The target was an aminoglycoside phosphotransferase domain-containing protein from Streptomyces.

Target sequence: MEAATRSDTDAPAAAIMATHGPLLAEEPRVLTHYDFWSGNVLWQDDQLTGIVDWSGASLAPRGFDVSWCRLDLVLLHGPFAAEAFLSAYEEASGMPVPSMALWDLFALTNSHRSVETWLPNYHDLGRTDLTTAELRRRHTAWTDDCLASYRERT

Starting nanobody binder, numbered sequentially along the chain: QVKLQESGGGLVQPGGSLRLSCASSVPVSSLNLAGWYRQAPGKQRELVAGIFSDGYTVYADSVKGRFTISRDDAKNTVFLQMNSLTTEDTAVYYCNALLVERGDLFSYWGQGTQVTVSS

Structure prediction before any mutation:
Amino acid sequence: MEAATRSDTDAPAAAIMATHGPLLAEEPRVLTHYDFWSGNVLWQDDQLTGIVDWSGASLAPRGFDVSWCRLDLVLLHGPFAAEAFLSAYEEASGMPVPSMALWDLFALTNSHRSVETWLPNYHDLGRTDLTTAELRRRHTAWTDDCLASYRERT
Amino acid sequence: QVKLQESGGGLVQPGGSLRLSCASSVPVSSLNLAGWYRQAPGKQRELVAGIFSDGYTVYADSVKGRFTISRDDAKNTVFLQMNSLTTEDTAVYYCNALLVERGDLFSYWGQGTQVTVSS
Repeated sequence: MEAATRSDTDAPAAAIMATHGPLLAEEPRVLTHYDFWSGNVLWQDDQLTGIVDWSGASLAPRGFDVSWCRLDLVLLHGPFAAEAFLSAYEEASGMPVPSMALWDLFALTNSHRSVETWLPNYHDLGRTDLTTAELRRRHTAWTDDCLASYRERT
Repeated sequence: QVKLQESGGGLVQPGGSLRLSCASSVPVSSLNLAGWYRQAPGKQRELVAGIFSDGYTVYADSVKGRFTISRDDAKNTVFLQMNSLTTEDTAVYYCNALLVERGDLFSYWGQGTQVTVSS
């Protein structure tokens, strides 16, 4: 029986996640003021112009939701949107997101085989210009970026 | 709540083989990542092998080619086949399961099983 394969880019991320994933699961859950998701991000002329709907409070692991939102923004708008979102999130919450690089790799390793299937969702948001090939390209590039960030901090 | 029970450890001579089993109280096919970790006296716990929900496997460099992780969905069990054992493989072996549930990430550990490789 053949084992599943992963790309040269994703394989290192998978190894890091297998090594450190149990530690991520032990991070404390904290009460937050905000629910963040990609629908709360506004764009004009390739610039982030706003983050809306800062309401809500929930007990959540910060990096879990933040990393998924960042990935969603990367696929829709590019990596600068993910960076802008994190900055706004940390400013609003008053504290940095612990283990952000590991959480980003978590989101990437858990979306590796499925990212193309998200295309209808992005078309529904009006990005009819996106293709499955472009989603894969953006996902791969973000994996490279997140691997570099992880390696700089270790 | 996931419960994990390791078995198959023991005393074995160098060059020998053991097969570790990790029985799970939930379907192993539902786990995002299942893995074997080990801790030798005076050392930090380290990854031995992992298997993702899609069947992709990872191995520590020190065990590649000698150890094989697998899972049997019908038995709800994750296995570690260990061949060509050396004294450097002596450790307590732990099974771990990572599960995504309701927007959160959970980790469950077994109690561990001792593997001792000595002549």

All structures and binding effects described here were predicted by computation rather than measured.

## Position 107

The first variant changed binder serine 107 to valine in CDR3, where the serine had grazed target Pro22 and Ala25. Predicted affinity decreased sharply. No reliable bound arrangement emerged, leaving no contacts to explain the loss, and the starting design remained the parent sequence.

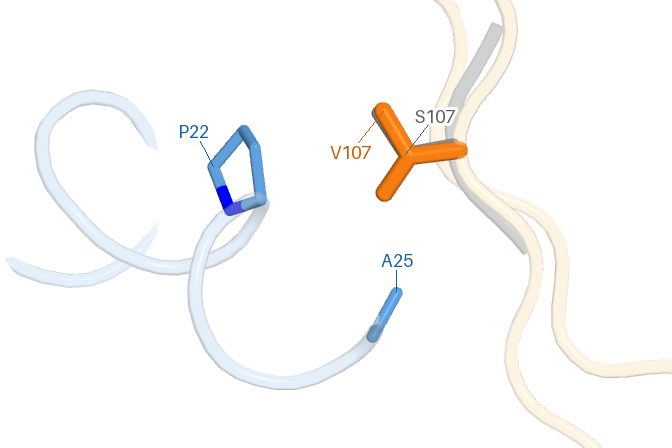
Serine 107 to valine beside target Pro22 and Ala25, with the old side chain gray, the new one orange and target residues blue. These views use one predicted model apiece and draw its polar contacts as dashes; some don't hold up in repeat predictions, and the text doesn't count them.

## Position 56

The next replacement was tyrosine 56 to glutamine in CDR2. The tyrosine had lain against target Ala4, Thr5, Arg6, Ala11 and Ala14. The modelled interaction became weaker. Glutamine contacted only Arg6, and its new hydrogen bond there apparently could not compensate for the broad surface of an aromatic ring.

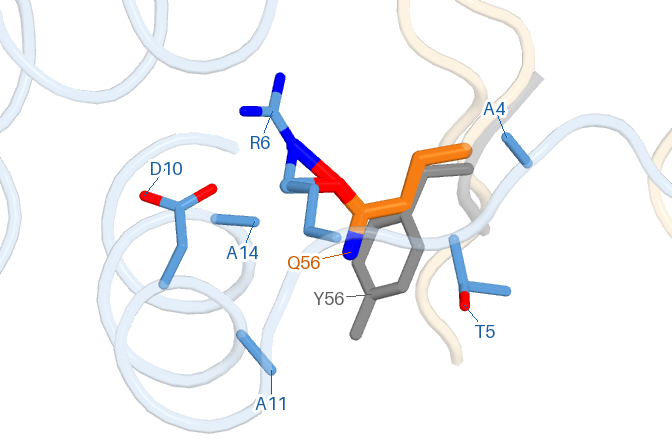
Tyrosine 56 to glutamine near target Ala4, Thr5, Arg6, Ala11 and Ala14.

## Position 33

Changing leucine 33 to glycine removed a CDR1 side chain that had rested on target Ala18. A large decrease in predicted affinity followed, and the binder could not be placed with confidence. Glycine may have left a gap against the helix or loosened the loop.

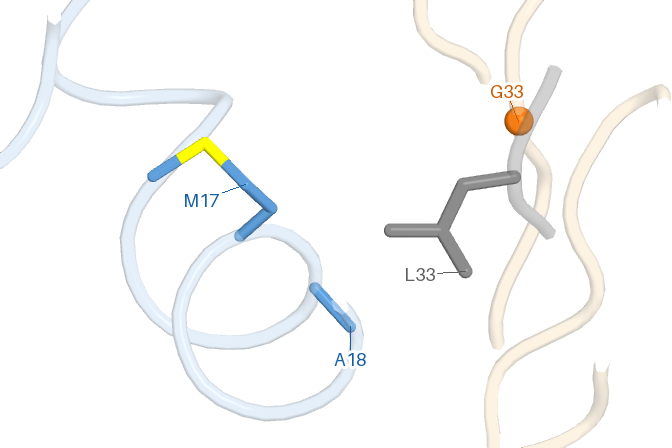
Leucine 33 to glycine beside target Met17 and Ala18.

## Positions 52, 56 and 107

This variant combined phenylalanine 52 to asparagine, tyrosine 56 to alanine and serine 107 to aspartate. Both CDR2 rings had contacted target Arg6 and Ala14, while the serine lay at the edge of Pro22 and Ala25. The modelled interaction was far weaker, with no dependable pose. Losing both rings was a plausible cause, although the aspartate could have contributed.

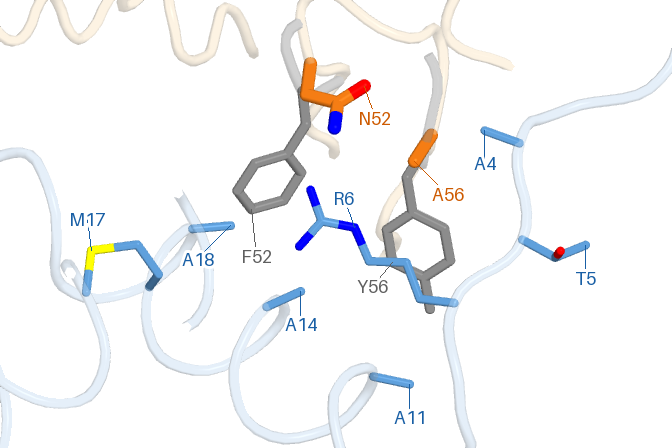
Tyrosine 56 to alanine and phenylalanine 52 to asparagine near target Arg6 and Ala14, with the variant superposed on the earlier pose.

## Positions 55, 106 and 107

Glycine 55 to isoleucine, phenylalanine 106 to methionine and serine 107 to valine were made together. The original residues had only brushed the target, Gly55 at Ala3 and Ala4, Phe106 at Ala25, and Ser107 at Pro22 and Ala25. Predicted affinity fell steeply, and no trustworthy complex was obtained. Since the valine alone had done likewise, little could be learned about the other replacements.

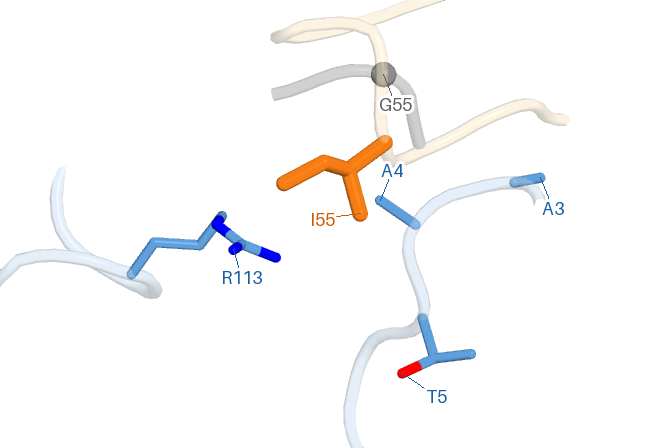
Glycine 55 to isoleucine near target Ala3 and Ala4, with the variant superposed on the earlier pose.

## Position 105

Binder leucine 105 to glycine removed a CDR3 side chain that had contacted target Ala25, Trp103 and Phe106, at a position whose backbone hydrogen-bonded to Arg29. The modelled interaction became stronger, and this variant became the parent sequence.

The glycine only skimmed target Arg29, Tyr34 and Leu59, but the neighbouring binder Phe106 now occupied the hydrophobic patch around target Trp103. Binder Leu33 also reached target Met17, and Val58 reached Ala15 and Ala18. Glycine's small size and flexibility probably let the loop rearrange so that a larger side chain could fill the patch.

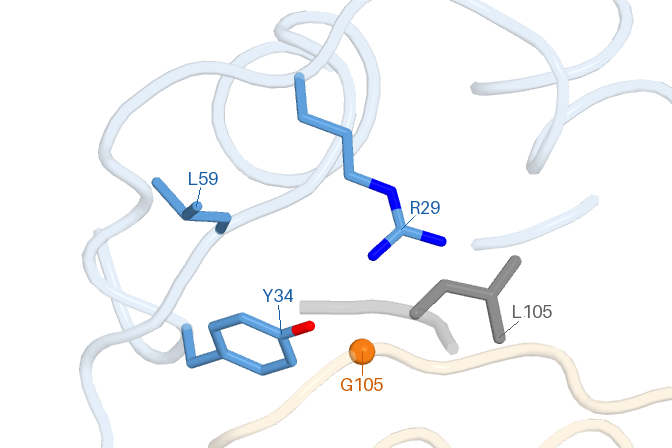
Leucine 105 to glycine near target Arg29, Tyr34 and Leu59, with the old binder superposed on the new pose.

## Positions 33, 58 and 104

Leucine 33 to tyrosine was combined with valine 58 to phenylalanine and aspartate 104 to serine. The leucine had contacted target Met17 and Ala18, the valine Ala14, Ala15 and Ala18, and the aspartate, faintly, Ser58. Predicted affinity decreased greatly. Binder Tyr33 retained only Ala18 and Phe58 only Ala15, while Ser104 grazed target Tyr34. The rings may have been too bulky for this alanine-rich helix, but their effects were not separated.

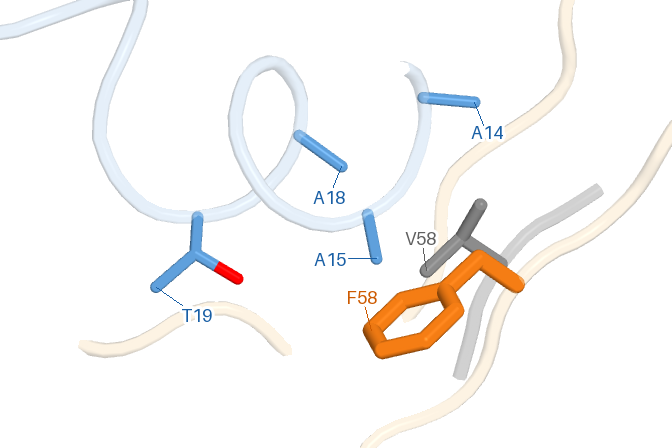
Valine 58 to phenylalanine against target Ala14, Ala15, Ala18 and Thr19.

## Position 100

In CDR3, valine 100 to phenylalanine enlarged a side chain seated against target Phe64, Phe106 and Asn110. The result was a weaker modelled interaction. The ring kept both aromatic partners but lost Asn110, and binder Leu33 parted from target Met17. A rigid ring seemed to fit this site less well than a branched aliphatic group.

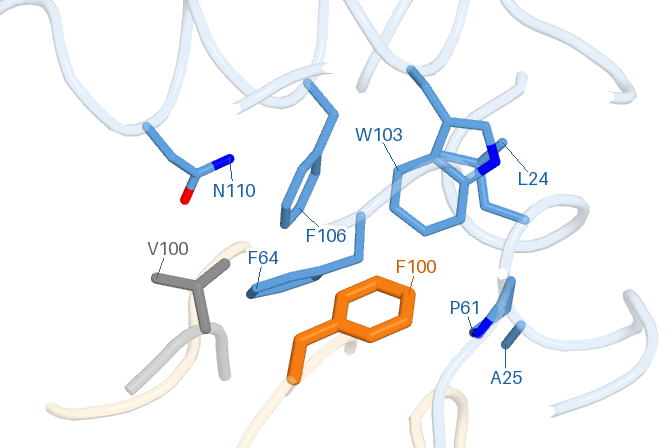
Valine 100 to phenylalanine among target Phe64, Trp103, Phe106 and Asn110.

## Position 54

Aspartate 54 to tyrosine altered a CDR2 residue that had formed a salt bridge with target Arg6 and touched Ala4 and Arg113. Predicted affinity decreased. Tyrosine lay against Arg113 and made a backbone hydrogen bond with it, but the salt bridge disappeared and binder Tyr56 lost Ala4 and Arg6. The negative charge had probably helped hold Arg6 against the loop.

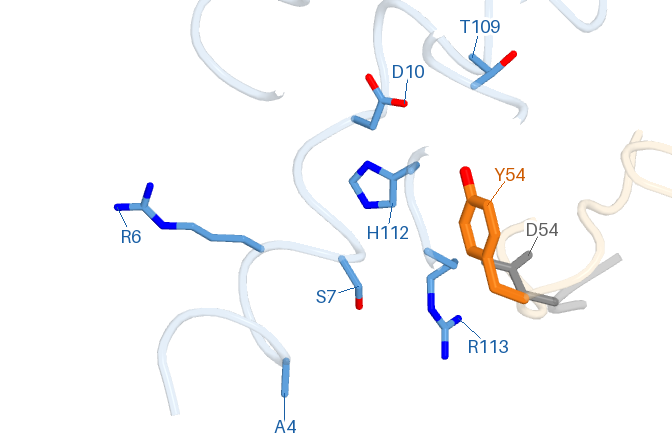
Aspartate 54 to tyrosine near target Ala4, Arg6 and Arg113.

## Position 106

Binder phenylalanine 106 to tyrosine added a hydroxyl to the ring nestled among target Leu24, Ala25, Pro61, Ala60, Phe64, Trp103 and Phe106. The modelled interaction weakened drastically. Tyrosine made only glancing contact with Ala25 and Arg29, suggesting that the nonpolar pocket had neither room nor a hydrogen-bonding partner for the hydroxyl.

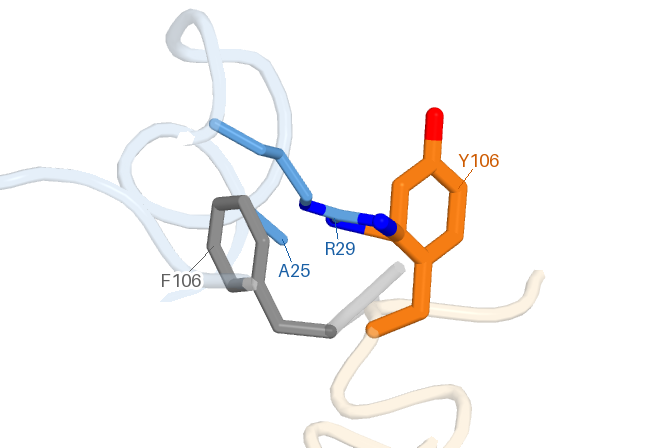
Phenylalanine 106 to tyrosine near target Ala25 and Arg29, with the old binder superposed on the new pose.

## Position 107 with Gly105

Serine 107 to valine was tested again, now in the parent sequence containing Gly105, where the serine still only grazed target Pro22 and Ala25. Predicted affinity increased, and the valine was carried forward. It settled against both residues, a suitable nonpolar match, although binder Asn96 lost target Pro22 and Leu98 lost Gly21. The same replacement had thus given opposite results, presumably because Gly105 had changed how CDR3 met the target.

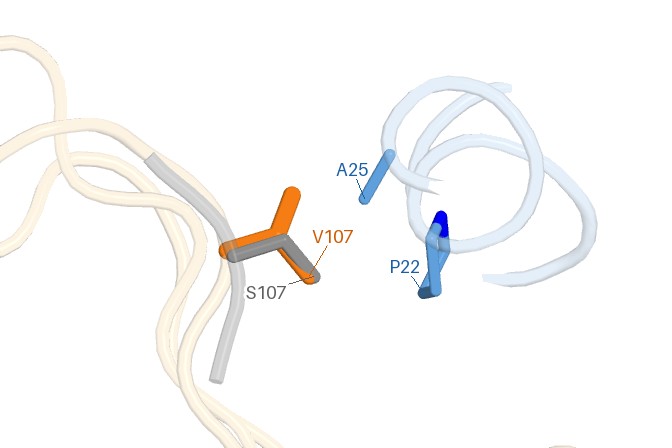
Serine 107 to valine beside target Pro22 and Ala25.

## Positions 52, 56 and 105

This variant joined phenylalanine 52 to tyrosine, tyrosine 56 to lysine and glycine 105 to asparagine. The rings had shared target Arg6 and Ala14, and the glycine had lightly touched Tyr34. The modelled interaction was much weaker, and no credible pose was found. Lysine may have been repelled by Arg6, or asparagine may have disturbed CDR3, but neither was tested alone.

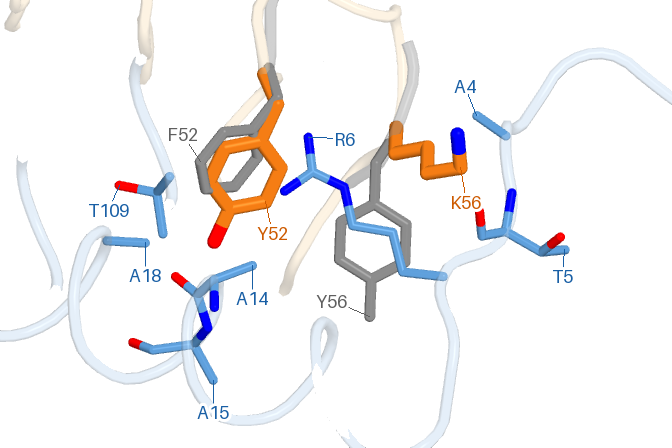
Tyrosine 56 to lysine and phenylalanine 52 to tyrosine near target Arg6 and Ala14, with the variant superposed on the earlier pose.

## Positions 52, 100 and 106

Phenylalanine 52 to leucine, valine 100 to serine and phenylalanine 106 to leucine each shrank a binder side chain. The first had contacted target Arg6 and Ala14, and the others the patch around Phe64. Predicted affinity dropped substantially. Leu52 kept only Ala14, Ser100 had just a backbone hydrogen bond with Asn110, and Leu106 reached only the pocket's aromatic residues. Together they probably buried too little nonpolar surface.

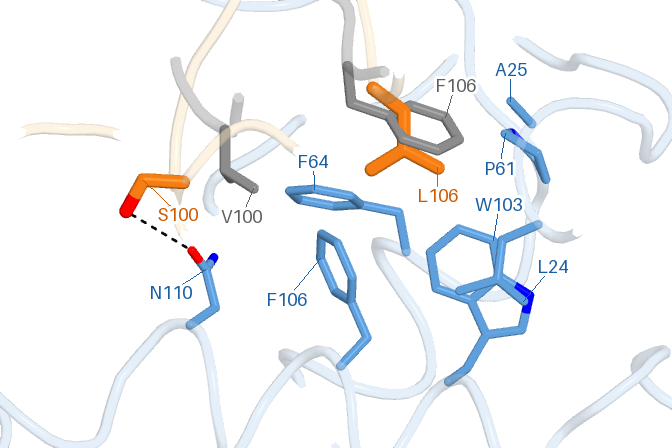
Phenylalanine 106 to leucine and valine 100 to serine near target Phe64, Trp103, Phe106 and Asn110.

## Positions 31, 52 and 100

Leucine 31 to isoleucine accompanied phenylalanine 52 to tyrosine and valine 100 to isoleucine. Leu31 had made no persistent target contact, Phe52 had rested on target Arg6 and Ala14, and Val100 on Phe64, Phe106 and Asn110. The modelled interaction grew stronger, and all three replacements entered the parent sequence.

Binder Ile31 likewise made no lasting contact. Tyr52 preserved its packing and added a hydrogen bond to the backbone of target Ala14, while Ile100 additionally reached Tyr34. Binder Arg102 gained contacts with target Tyr34 and Asp35. Modest extensions that kept existing contacts may explain the gain, though no single replacement could be credited.

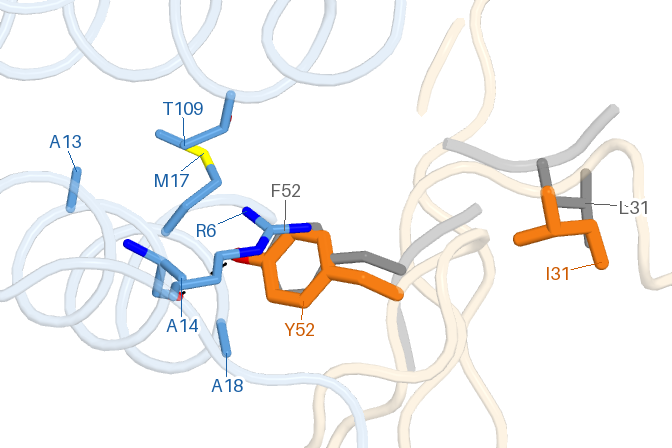
Phenylalanine 52 to tyrosine and leucine 31 to isoleucine, with target Arg6, Ala14, Met17 and Ala18.

## Positions 54, 55 and 104

Aspartate 54 to serine, glycine 55 to arginine and aspartate 104 to glutamate were introduced together. Asp54 had paired with target Arg6 and touched Arg113, Gly55 had brushed Ala4, and Asp104 had made a backbone hydrogen bond with Ser58. Predicted affinity decreased markedly. The binder shifted, and none of the new residues held a stable target contact. Removing a negative charge and adding a positive one near the target's arginines was a likely contributor.

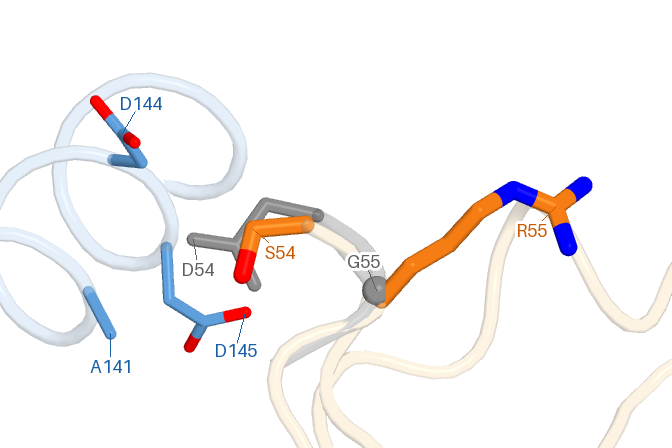
Aspartate 54 to serine and glycine 55 to arginine, with target Ala141, Asp144 and Asp145 and the old binder superposed on the new pose.

## Positions 54, 56 and 98

Aspartate 54 to tyrosine was combined with tyrosine 56 to phenylalanine and leucine 98 to methionine. Both CDR2 residues had engaged target Arg6, and the leucine had contacted Met17 and Phe106. A far weaker modelled interaction resulted. Binder Met98 added target Gly21 and Pro22, but Tyr54 and Phe56 now met Thr9 instead of Arg6, which Tyr52 also lost. This again suggested a need for the salt bridge, without isolating it.

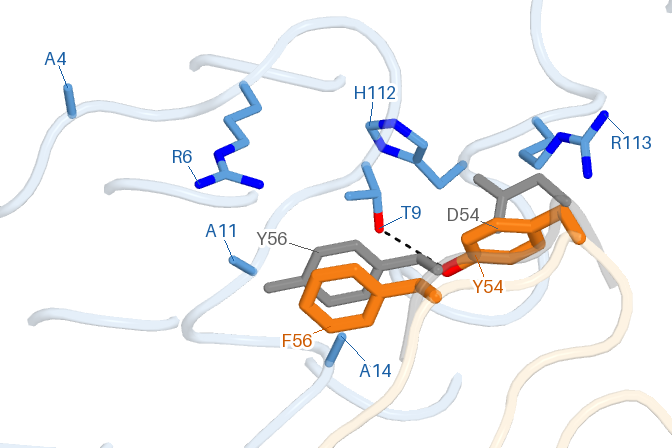
Tyrosine 56 to phenylalanine and aspartate 54 to tyrosine near target Arg6, Thr9 and Arg113.

## Position 52

Tyrosine 52 to glutamine removed the ring that had covered target Arg6 and Ala14 and hydrogen-bonded to the Ala14 backbone. Predicted affinity went down. Glutamine hydrogen-bonded to Arg6 and still touched Ala14, but binder Tyr56 lost target Ala4 and Thr5, and Ser53 lost its backbone bond with Arg113. The ring probably supported neighbouring contacts as well as its own.

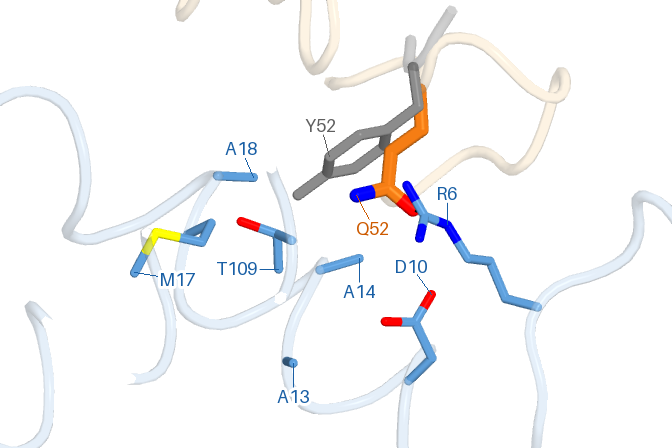
Tyrosine 52 to glutamine near target Arg6 and Ala14.

## The hydroxyl at position 56

Tyrosine 56 to phenylalanine, made alone, removed the hydroxyl from the ring lying on target Ala4, Thr5, Arg6, Ala11 and Ala14. The modelled interaction was essentially unchanged, and the parent sequence was retained. Phenylalanine reproduced all these contacts, implying that the ring mattered and the hydroxyl was dispensable.

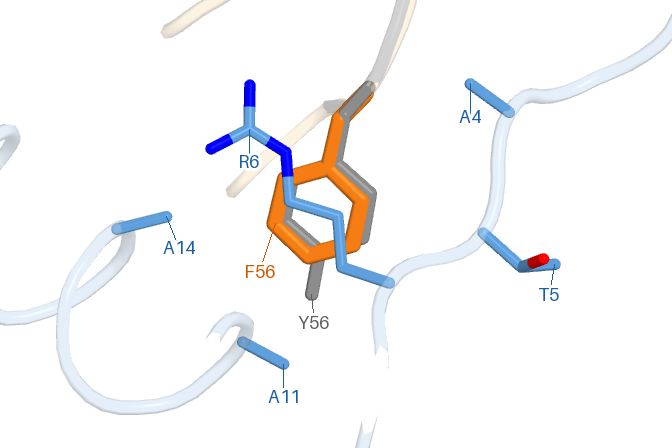
Tyrosine 56 to phenylalanine against target Ala4, Thr5, Arg6, Ala11 and Ala14.

## What the predictions favoured

The best design carried Ile31, Tyr52, Ile100, Gly105 and Val107. Its interface was modelled with confidence, and its predicted affinity was far higher than at the start.

Final sequence: QVKLQESGGGLVQPGGSLRLSCASSVPVSSINLAGWYRQAPGKQRELVAGIYSDGYTVYADSVKGRFTISRDDAKNTVFLQMNSLTTEDTAVYYCNALLIERGDGFVYWGQGTQVTVSS

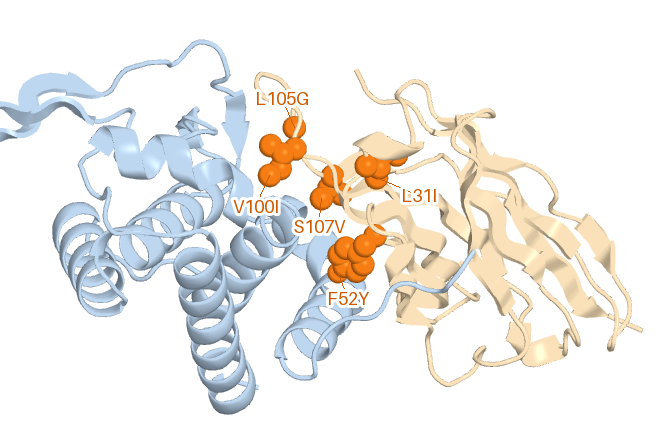
The final complex, with the target pale blue, the binder pale orange and the side chains that differ from the start as orange spheres.

In CDR3, the predictions favoured phenylalanine at binder position 106, filling the pocket around target Phe64, Trp103 and Phe106, with a flexible glycine at 105. Valine at 107 suited target Pro22 and Ala25, but only once that glycine was present. Position 100 was best served by a branched aliphatic side chain.

In CDR2, they favoured aromatic rings at 52 and 56 against target Arg6 and Ala14, and aspartate at 54 to pair with Arg6. Binder Leu33 and Val58 suited the alanine-rich helix around target Ala18.

The predictions argued against a hydroxyl on the ring at 106, a ring at 100, glycine at 33, glutamine at 52 or 56, and loss of the charge at 54. Less certainly, since these changes were tested only in combination, they disfavoured bulky rings at 33 and 58 and positive charges near target Arg6.